# Tuning a helical minibinder against a Lachnospiraceae hydrolase

The target is a hydrolase from Lachnospiraceae, and the sequence used here may be just one domain of it.

Target sequence: MIKTDTKMLIFDMDGLMVDTERMAIESWEICLKKLNLPIDREFLISLMGTTKFSIYSKFDDKYGKDFDYEHKIQPQFAQKKMELIIAEKPENLRKKGLIELINFAKENGLKIAVASSSTKDEVEKILKKAEVIDFFDFIICGDEVKNGKPDPEIFLKAVEKAGVSKENTIILEDSTNGLLAAYNAGIKSIFVKDIVSPPEEVLKTVWKKADSLIDVIDII

The binding site spans several helices and loops. At one end lie the target's T51, K52, F53 and Y56, with E70 nearby. A loop carrying K146, P150 and D151 sits in the middle. At the other end are T176, N177, L180, Y183 and N184, along with P199, E201 and T205.

The binder is a 64-residue miniprotein with two helices.

Starting sequence: RAALVAALRRLVRRLDKEIDRVESQLAESAGSGGERAERRRRRLEELQREAESLERLIERVRAQ

In silico complex, binder last:
């Protein structure tokens, strides 16, 4: 039984629905090893939960000015990450509580949508591998918006497409920019913890906090 | 509210540093053209849009 007047949940994908951040760290390690570069796992973890603009400059700072992450790392990183995802069992790819929360939402007549900064091709491949793509009423991807998170565009498009009010919508997010986008949109968010937590000031903007997707069931 | 504005301004300052870094990289590669310069221009545009989004959010928070 829903305790709130919620009519829609919007899910972020990476680090929220699926354990792609773990696979990103593993993929970076593989790429760095192939390039014969030092591996610093704390550095790689520091890339999670930050804005994606940081990755290029952090690699420059770590491995040398003009490192050219986009050329030296990104293609092999993208390939290795997808290989790890495809090799994973669907149940191990999914974050804890995802199926339970999806079922709870459907049983209570909620619309559920995905709003991801990743491209449509990536989102569809990952959600198909996780065996959850068909549960969602719709998906909005990063290549479908002009302005990415922390701009509210992606969440405002989701609300408009669903025909549900902001007041009846809850966003599930784990990232600084995602939470700021939700706040900027004027939509309640639940922070679901992953590897790295946003700054405390950002966490004060959220409606509720959860340790996992199962705990969201008890909140809504 | 003041703490959130301060956090947002820290994020903007980090973005501004990255923008400056990319602009310097573009200036150093003037006349080099090609794929690398194009990737840096696209990255610069993305950084500028993100900074604009944060600035708009700062103004919205301050107006409350």
């Amino acid at each position: 039984m829903i305790k709130t007047d919620t009519k829609m949940l919007i899910f972020d994908m990476d680090g929220l629905m699926v354990d792609t951040e773990r696979m990103a760290i593993e993929s970076w390690e593989i790429c760095l090893k192939k390039l014969n570069l030092p591996i610093d796992r704390e550095f790689l973890i520091s890339l999670m939960g930050t804005t994606k603009f940081s990755i290029y400059s952090k690699f420059d700072d770590k491995y040398g000015k003009d490192f050219d992450y986009e050329h030296k790392i990104q293609p092999q990183f993208a390939q290795k990450k997808m290989e790890l995802i495809i090799a994973e069992k669907p149940e191990n790819l999914r974050k804890k509580g995802l199926i339970e929360l999806i079922n709870f939402a459907k049983e209570n007549g909620l619309k559920i949508a995905v709003a991801s900064s990743s491209t449509k091709d990536e989102v569809e491949k990952i959600l198909k591998k996780a065996e959850v793509i068909d549960f969602f009423d719709f998906i909005i991807c990063g290549d479908e918006v002009k302005n990415g998170k922390p701009d509210p565009e992606i969440f405002l498009k989701a609300v408009e497409k669903a025909g549900v009010s902001k007041e009846n919508t809850i966003i599930l997010e784990d990232s600084t920019n995602g939470l700021l986008a939700a706040y900027n949109a004027g939509i309640k968010s639940i922070f679901v913890k992953d590897i790295v937590s946003p700054p405390e000031e950002v966490l004060k903007t959220v409606w509720k906090k959860a340790d996992s997707l199962i705990d969201v069931i008890d909140i809504i | 509210r003041a703490a959130l504005v301060a956090a947002l301004r820290r994020l903007v300052r980090r973005l501004d540093k990255e923008i400056d870094r990319v602009e310097s990289q573009l200036a150093e590669s003037a006349g080099s053209g090609g794929e690398r310069a194009e990737r840096r221009r696209r990255r610069l545009e993305e950084l500028q849009r993100e900074a604009e989004s944060l600035e708009r959010l700062i103004e919205r928070v301050r107006a409350q």

Every structure and every effect on binding described here is computed, and none is measured. Each step makes one or more mutations in the parent sequence, meaning the best design so far, and is compared with it.

## Step 1: L11M

The binder's L11, on the first helix, only grazes the target's T176 and L180. The binder with L11M is predicted to outbind the parent sequence.

Methionine packs against both residues. Its longer, unbranched side chain probably reaches a surface that leucine falls just short of. L11M is carried forward.

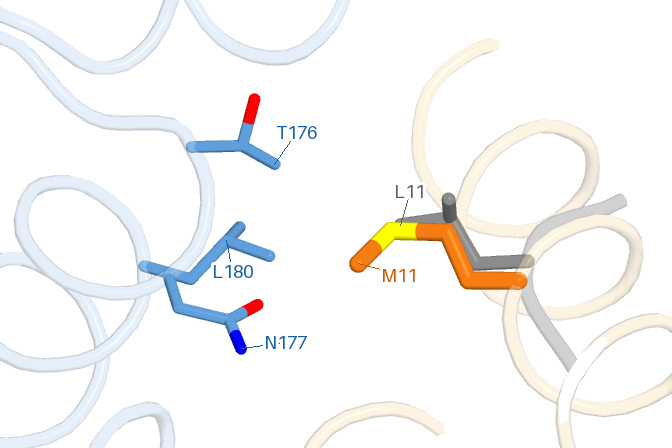
L11M beside the target's T176, N177 and L180, with the old side chain in gray, the new one in orange and target residues in blue. The close-ups each come from a single predicted structure, whose polar contacts are dashed; some don't hold up in repeat predictions, and the text doesn't count them.

## Step 2: L15Y

One helical turn along, the binder's L15 has no consistent contact with the target in the current parent sequence. With L15Y, predicted binding is diminished.

Tyrosine packs against the target's F53, but the binder's E50 loses its contacts with the target's P150 and N177. The bulky ring may shift how the helices sit, costing more than it gains. Leucine stays.

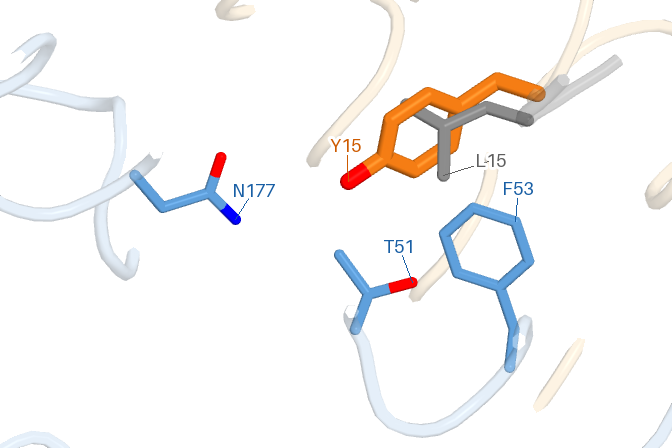
L15Y with the target's T51, F53 and N177.

## Step 3: L15F

The same leucine, still without a steady partner, now becomes phenylalanine. All told, the L15F variant is predicted to bind the target more weakly.

The ring rests on the target's T51. Since both aromatics lose ground, the likely problem is ring bulk more than tyrosine's hydroxyl. L15F is dropped.

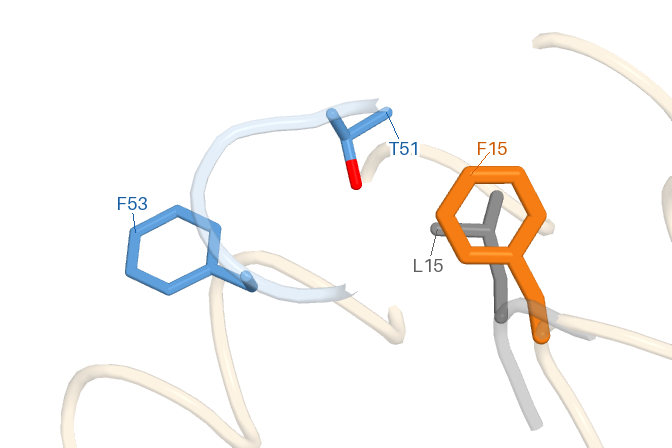
L15F with the target's T51 and F53.

## Step 4: A7Q, R21W, R36E and R43M

On the binder's first helix, A7 touches the target's E201, while R21 lies against S57 and forms a salt bridge with D60. On the second helix, R36 pairs with the target's D68, and R43 packs on F53 and Y56 and hydrogen-bonds to the F53 backbone. Carrying A7Q, R21W, R36E and R43M, the modelled complex appears more stable than that of the parent sequence.

Q7 touches the target's P199 as well as E201. W21 settles on F53 and Y56, while M43 only brushes K52 and Y56. E36 lands near the target's E70, a like charge. Elsewhere, the binder's R40 gains a salt bridge to E70, R39 loses contact with it, and R10 loses its bridge to E201.

Tryptophan on an aromatic patch is a plausible source of the gain, but no mutation is tested alone, so none can take the credit. All four are kept.

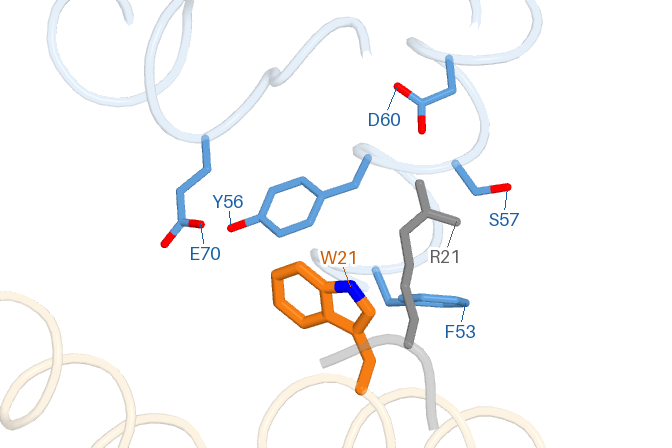
R21W with the target's F53, Y56, S57, D60 and E70.

## Step 5: E50D

The binder's E50, on the second helix, packs against the target's P150 and hydrogen-bonds to N177. The binder with E50D is predicted to underperform the parent sequence by a wide margin.

Aspartate makes only glancing contact with the target's G148, K149 and P150, and the hydrogen bond is gone. It has the same charge but is one methylene shorter, which suggests that reach matters here. Glutamate stays.

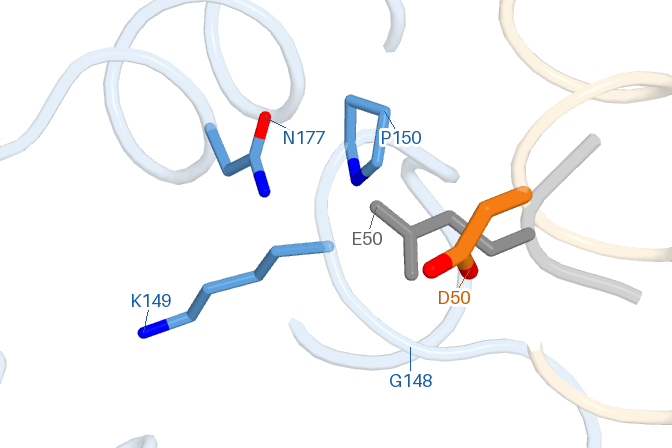
E50D with the target's G148, K149, P150 and N177.

## Step 6: Q7K

The binder's Q7 lies against the target's P199 and E201. With Q7K, predicted binding is sharply diminished.

Lysine might seem a natural partner for E201, but this variant cannot be placed on the target with confidence. That leaves no reliable contacts to explain the loss. Q7 is retained.

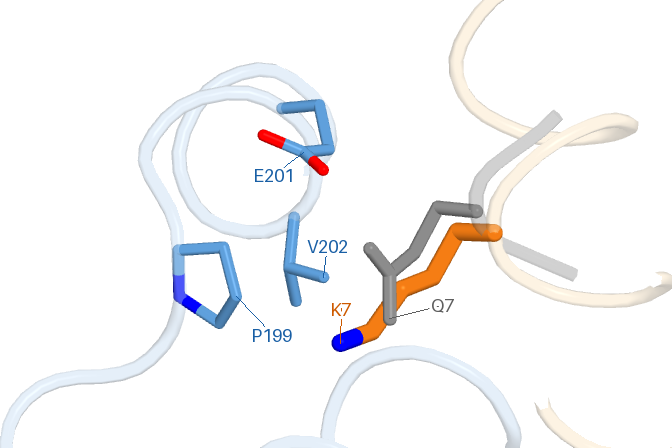
Q7K with the target's P199, E201 and V202.

## Step 7: Q25K and R60K

The binder's Q25, on the first helix, has no lasting contact with the target. Its R60, late in the second helix, hydrogen-bonds to both the backbone and the side chain of the target's N184. All told, the Q25K and R60K variant is predicted to bind more strongly.

K25 also has no steady partner, and K60 keeps only the backbone bond. These contacts do not explain the gain, and the two effects cannot be separated. Both mutations join the parent sequence.

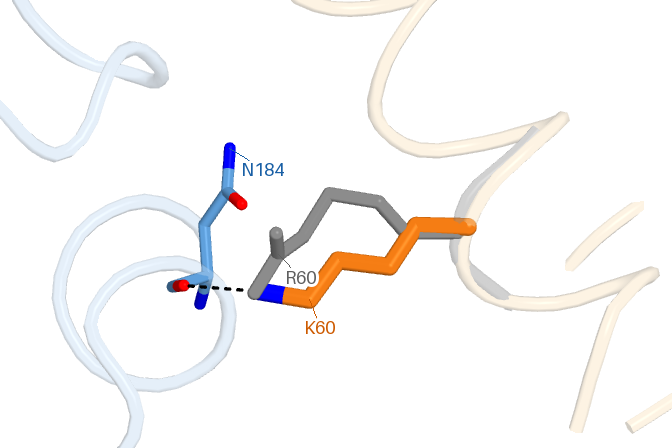
R60K with the target's N184.

## Step 8: E18L and E50Y

The binder's E18, on the first helix, hydrogen-bonds to the target's T51 and packs against F53, while E50 engages P150 and N177. Carrying E18L and E50Y, the modelled complex appears far less stable than that of the parent sequence.

L18 touches the target's F53 and S54 but cannot make the bond to T51. Y50 packs on T51, P150 and N177 and still hydrogen-bonds to N177, and the binder's R10 regains its bridge to E201. The extra packing apparently does not make up for replacing the glutamates, though either mutation could be responsible. Neither is kept.

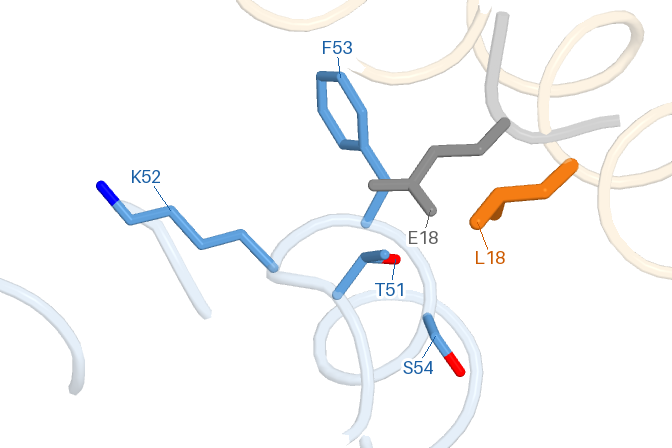
E18L with the target's T51, K52, F53 and S54.

## Step 9: E18L and L47I

Here the binder's E18, which holds the target's T51 and F53, changes together with L47, a second-helix residue with no steady target contact. The binder with E18L and L47I is predicted to fall far short of the parent sequence.

L18 again meets the target's F53 and S54, and I47 reaches F53. Farther along the first helix, W21 touches the target's S57, K25 pairs with D60, and E28 comes near the like-charged D66. The missing T51 bond is shared with the previous step, making it a suspect. Both mutations are discarded.

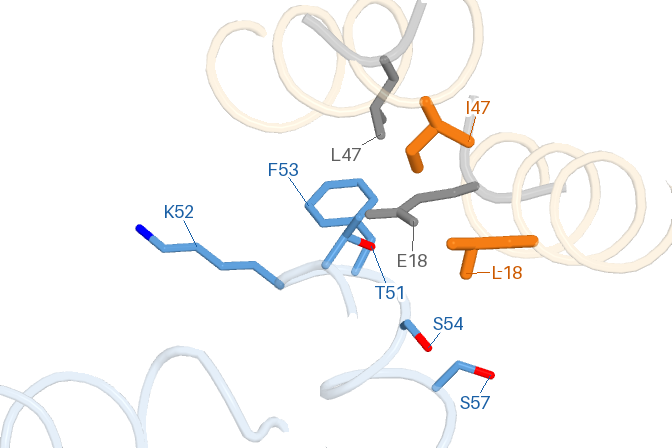
E18L and L47I with the target's T51, K52, F53, S54 and S57.

## Step 10: S24R

The binder's S24, on the first helix, makes no regular contact with the target. With S24R, predicted binding is essentially preserved.

Arginine finds no partner either, although the binder's E18 gains some packing on the target's T51. Position 24 seems to lie outside the interface. With no clear gain, serine stays.

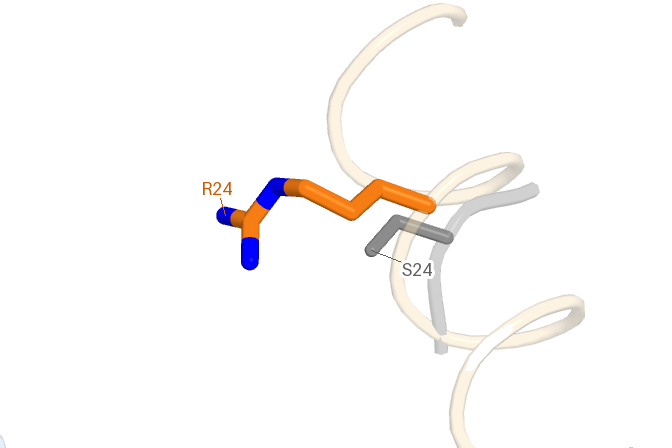
S24R, with no target residue close enough to be drawn.

## Step 11: E18W and R49N

The binder's E18 contacts the target's T51 and F53, while R49, on the second helix, only skims K146 and N147. All told, the E18W and R49N variant is predicted to bind much more weakly.

W18 packs on the target's F53 and S57 without bonding to T51, and N49 remains as marginal as the arginine. The binder's M43 gains packing on the target's Y56, and E46 pairs with K52. Position 18 is the likelier cause, since its contacts change more. The pair is dropped.

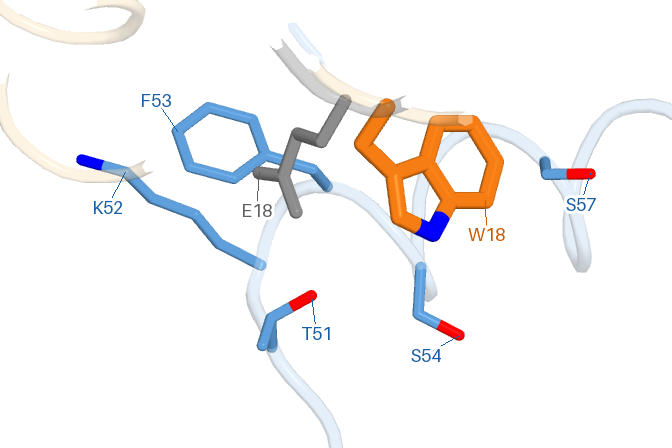
E18W with the target's T51, K52, F53, S54 and S57.

## Step 12: E18K and R49H

The same binder positions change again: E18, against the target's T51 and F53, and R49, at the fringe of K146 and N147. Carrying E18K and R49H, the modelled complex appears much less stable than that of the parent sequence.

K18 leaves T51 and F53 to pack on the target's Y56 and pair with D60, while H49 hydrogen-bonds to the K146 backbone. The binder's W21 trades Y56 for D66 and D68, and Q7 loses E201, among other shifts. The charge reversal may pull the first helix out of place, though R49H could contribute. Neither mutation is kept.

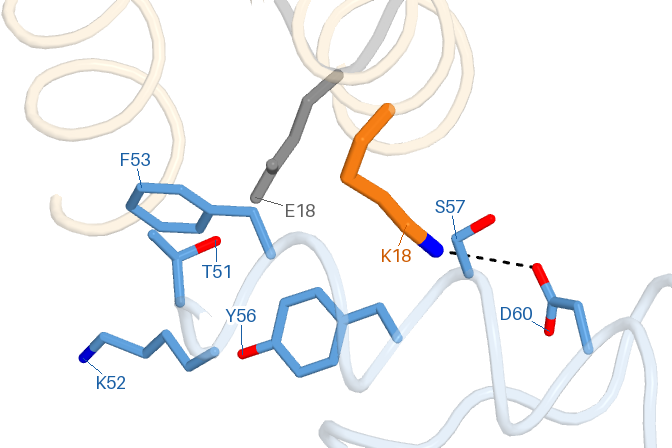
E18K with the target's T51, K52, F53, Y56, S57 and D60.

## Step 13: L47I

The binder's L47, which has no stable contact with the target, now changes on its own. The binder with L47I is predicted to roughly match the parent sequence.

I47 packs on the target's F53 and the binder's M43 on Y56, with no clear benefit. Because this mutation is tolerated alone, E18L probably drives the large loss in step 9. Leucine stays at 47.

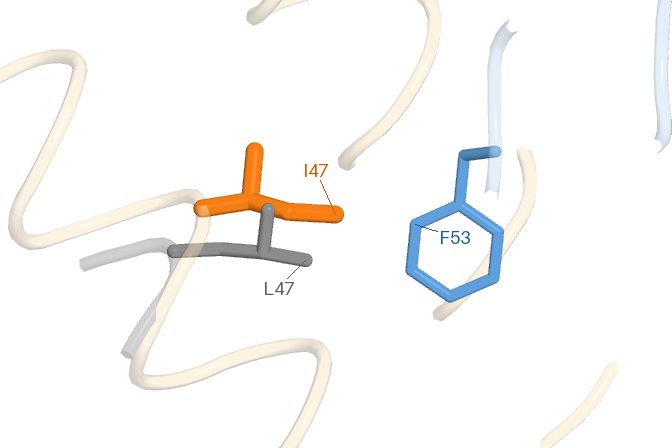
L47I with the target's F53.

## Step 14: W21F, E50Y, V61L and Q64F

The binder's W21 covers the target's F53 and Y56, and E50 engages P150 and N177. Near the binder's C-terminus, V61 and Q64 just graze the target's Y183. With W21F, E50Y, V61L and Q64F, predicted binding is diminished.

F21 keeps F53 but loses Y56, and Y50 repeats its contacts from step 8. L61 packs on Y183, while F64 finds no steady partner. The binder's M11 loses the target's T176, and its S53 gains packing on P150 but loses a hydrogen bond to D151. The smaller ring at 21 or the larger one at 50 could be to blame, but the effects are entangled. None is carried forward.

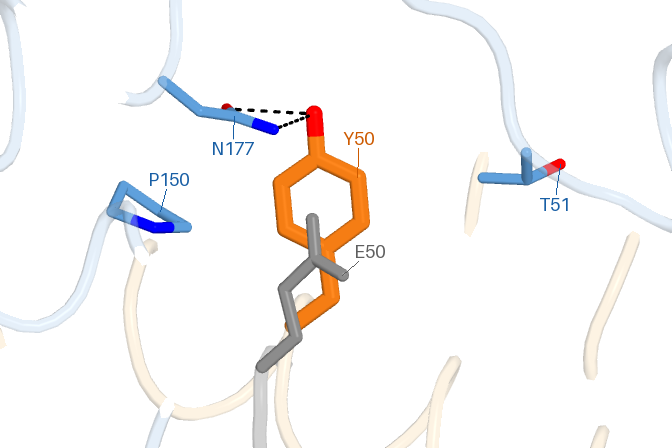
E50Y with the target's T51, P150 and N177.

## Step 15: K17R and E18L

The binder's K17 has no consistent target contact, while its neighbor E18 holds the target's T51 and F53. All told, the K17R and E18L variant is predicted to bind far more weakly.

R17 stays clear of the target, and L18 touches only S54. K17R is a conservative change away from the interface, so the loss of E18 is again the likely cause. Both are dropped.

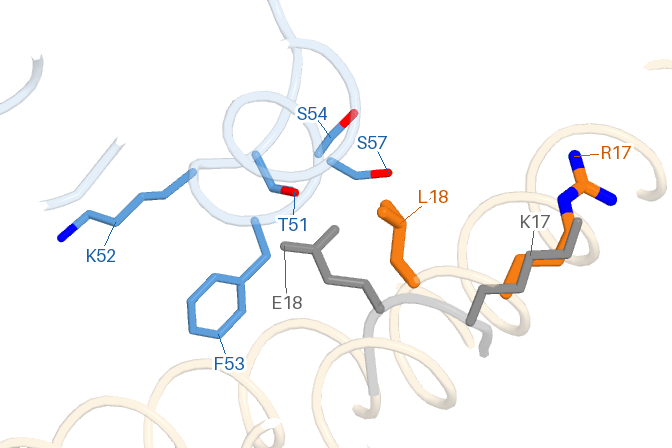
E18L and K17R with the target's T51, K52, F53, S54 and S57.

## The final design

The best design is the one from step 7, carrying A7Q, L11M, R21W, Q25K, R36E, R43M and R60K. It is predicted to bind far better than the starting sequence, and its interface is modelled with confidence.

Final sequence: RAALVAQLRRMVRRLDKEIDWVESKLAESAGSGGEEAERRRRMLEELQREAESLERLIEKVRAQ

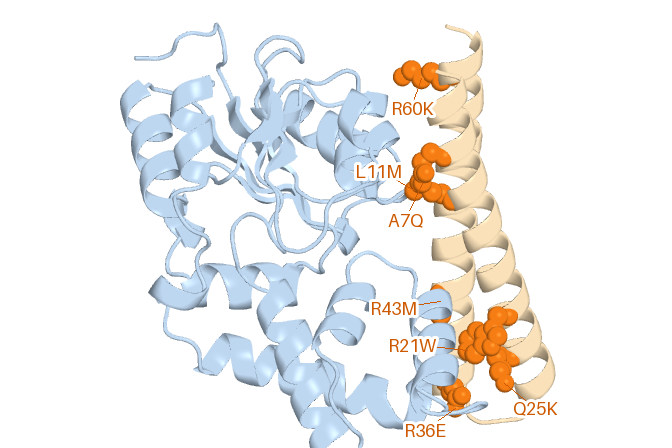
The whole final complex, with the target in pale blue, the binder in pale orange and the side chains that differ from the start as orange spheres.

## What this target wants from a binder

The predictions favor nonpolar side chains against the target's T176, L180 and Y183. The binder's L4, L8, M11 and L57 cover this surface, and methionine at 11 is the only gain traced to a single mutation. Nearby, the predictions prefer glutamine to lysine at binder position 7, facing the target's P199 and E201. At the far end, they are consistent with a large aromatic at binder position 21 spanning the target's F53 and Y56, although W21 is never tested alone.

They also favor two binder glutamates: E18, bonded to the target's T51, and E50, long enough to reach N177. Every variant that replaces either one fares worse, with the caveat that E18 always changes alongside another residue. The binder's S53 and R56 hold the target's D151, L54 rests on P150, and K60 bonds to the N184 backbone, though none of these positions is varied alone.

The changes to avoid, by these predictions, are aromatic rings at binder position 15, lysine at 7, a shorter acid at 50, and hydrophobic or positive replacements for E18. Arginine at 24 and isoleucine at 47 make little difference. New contacts alone are a poor guide here, especially when they come at the cost of the hydrogen bonds to the target's T51 and N177.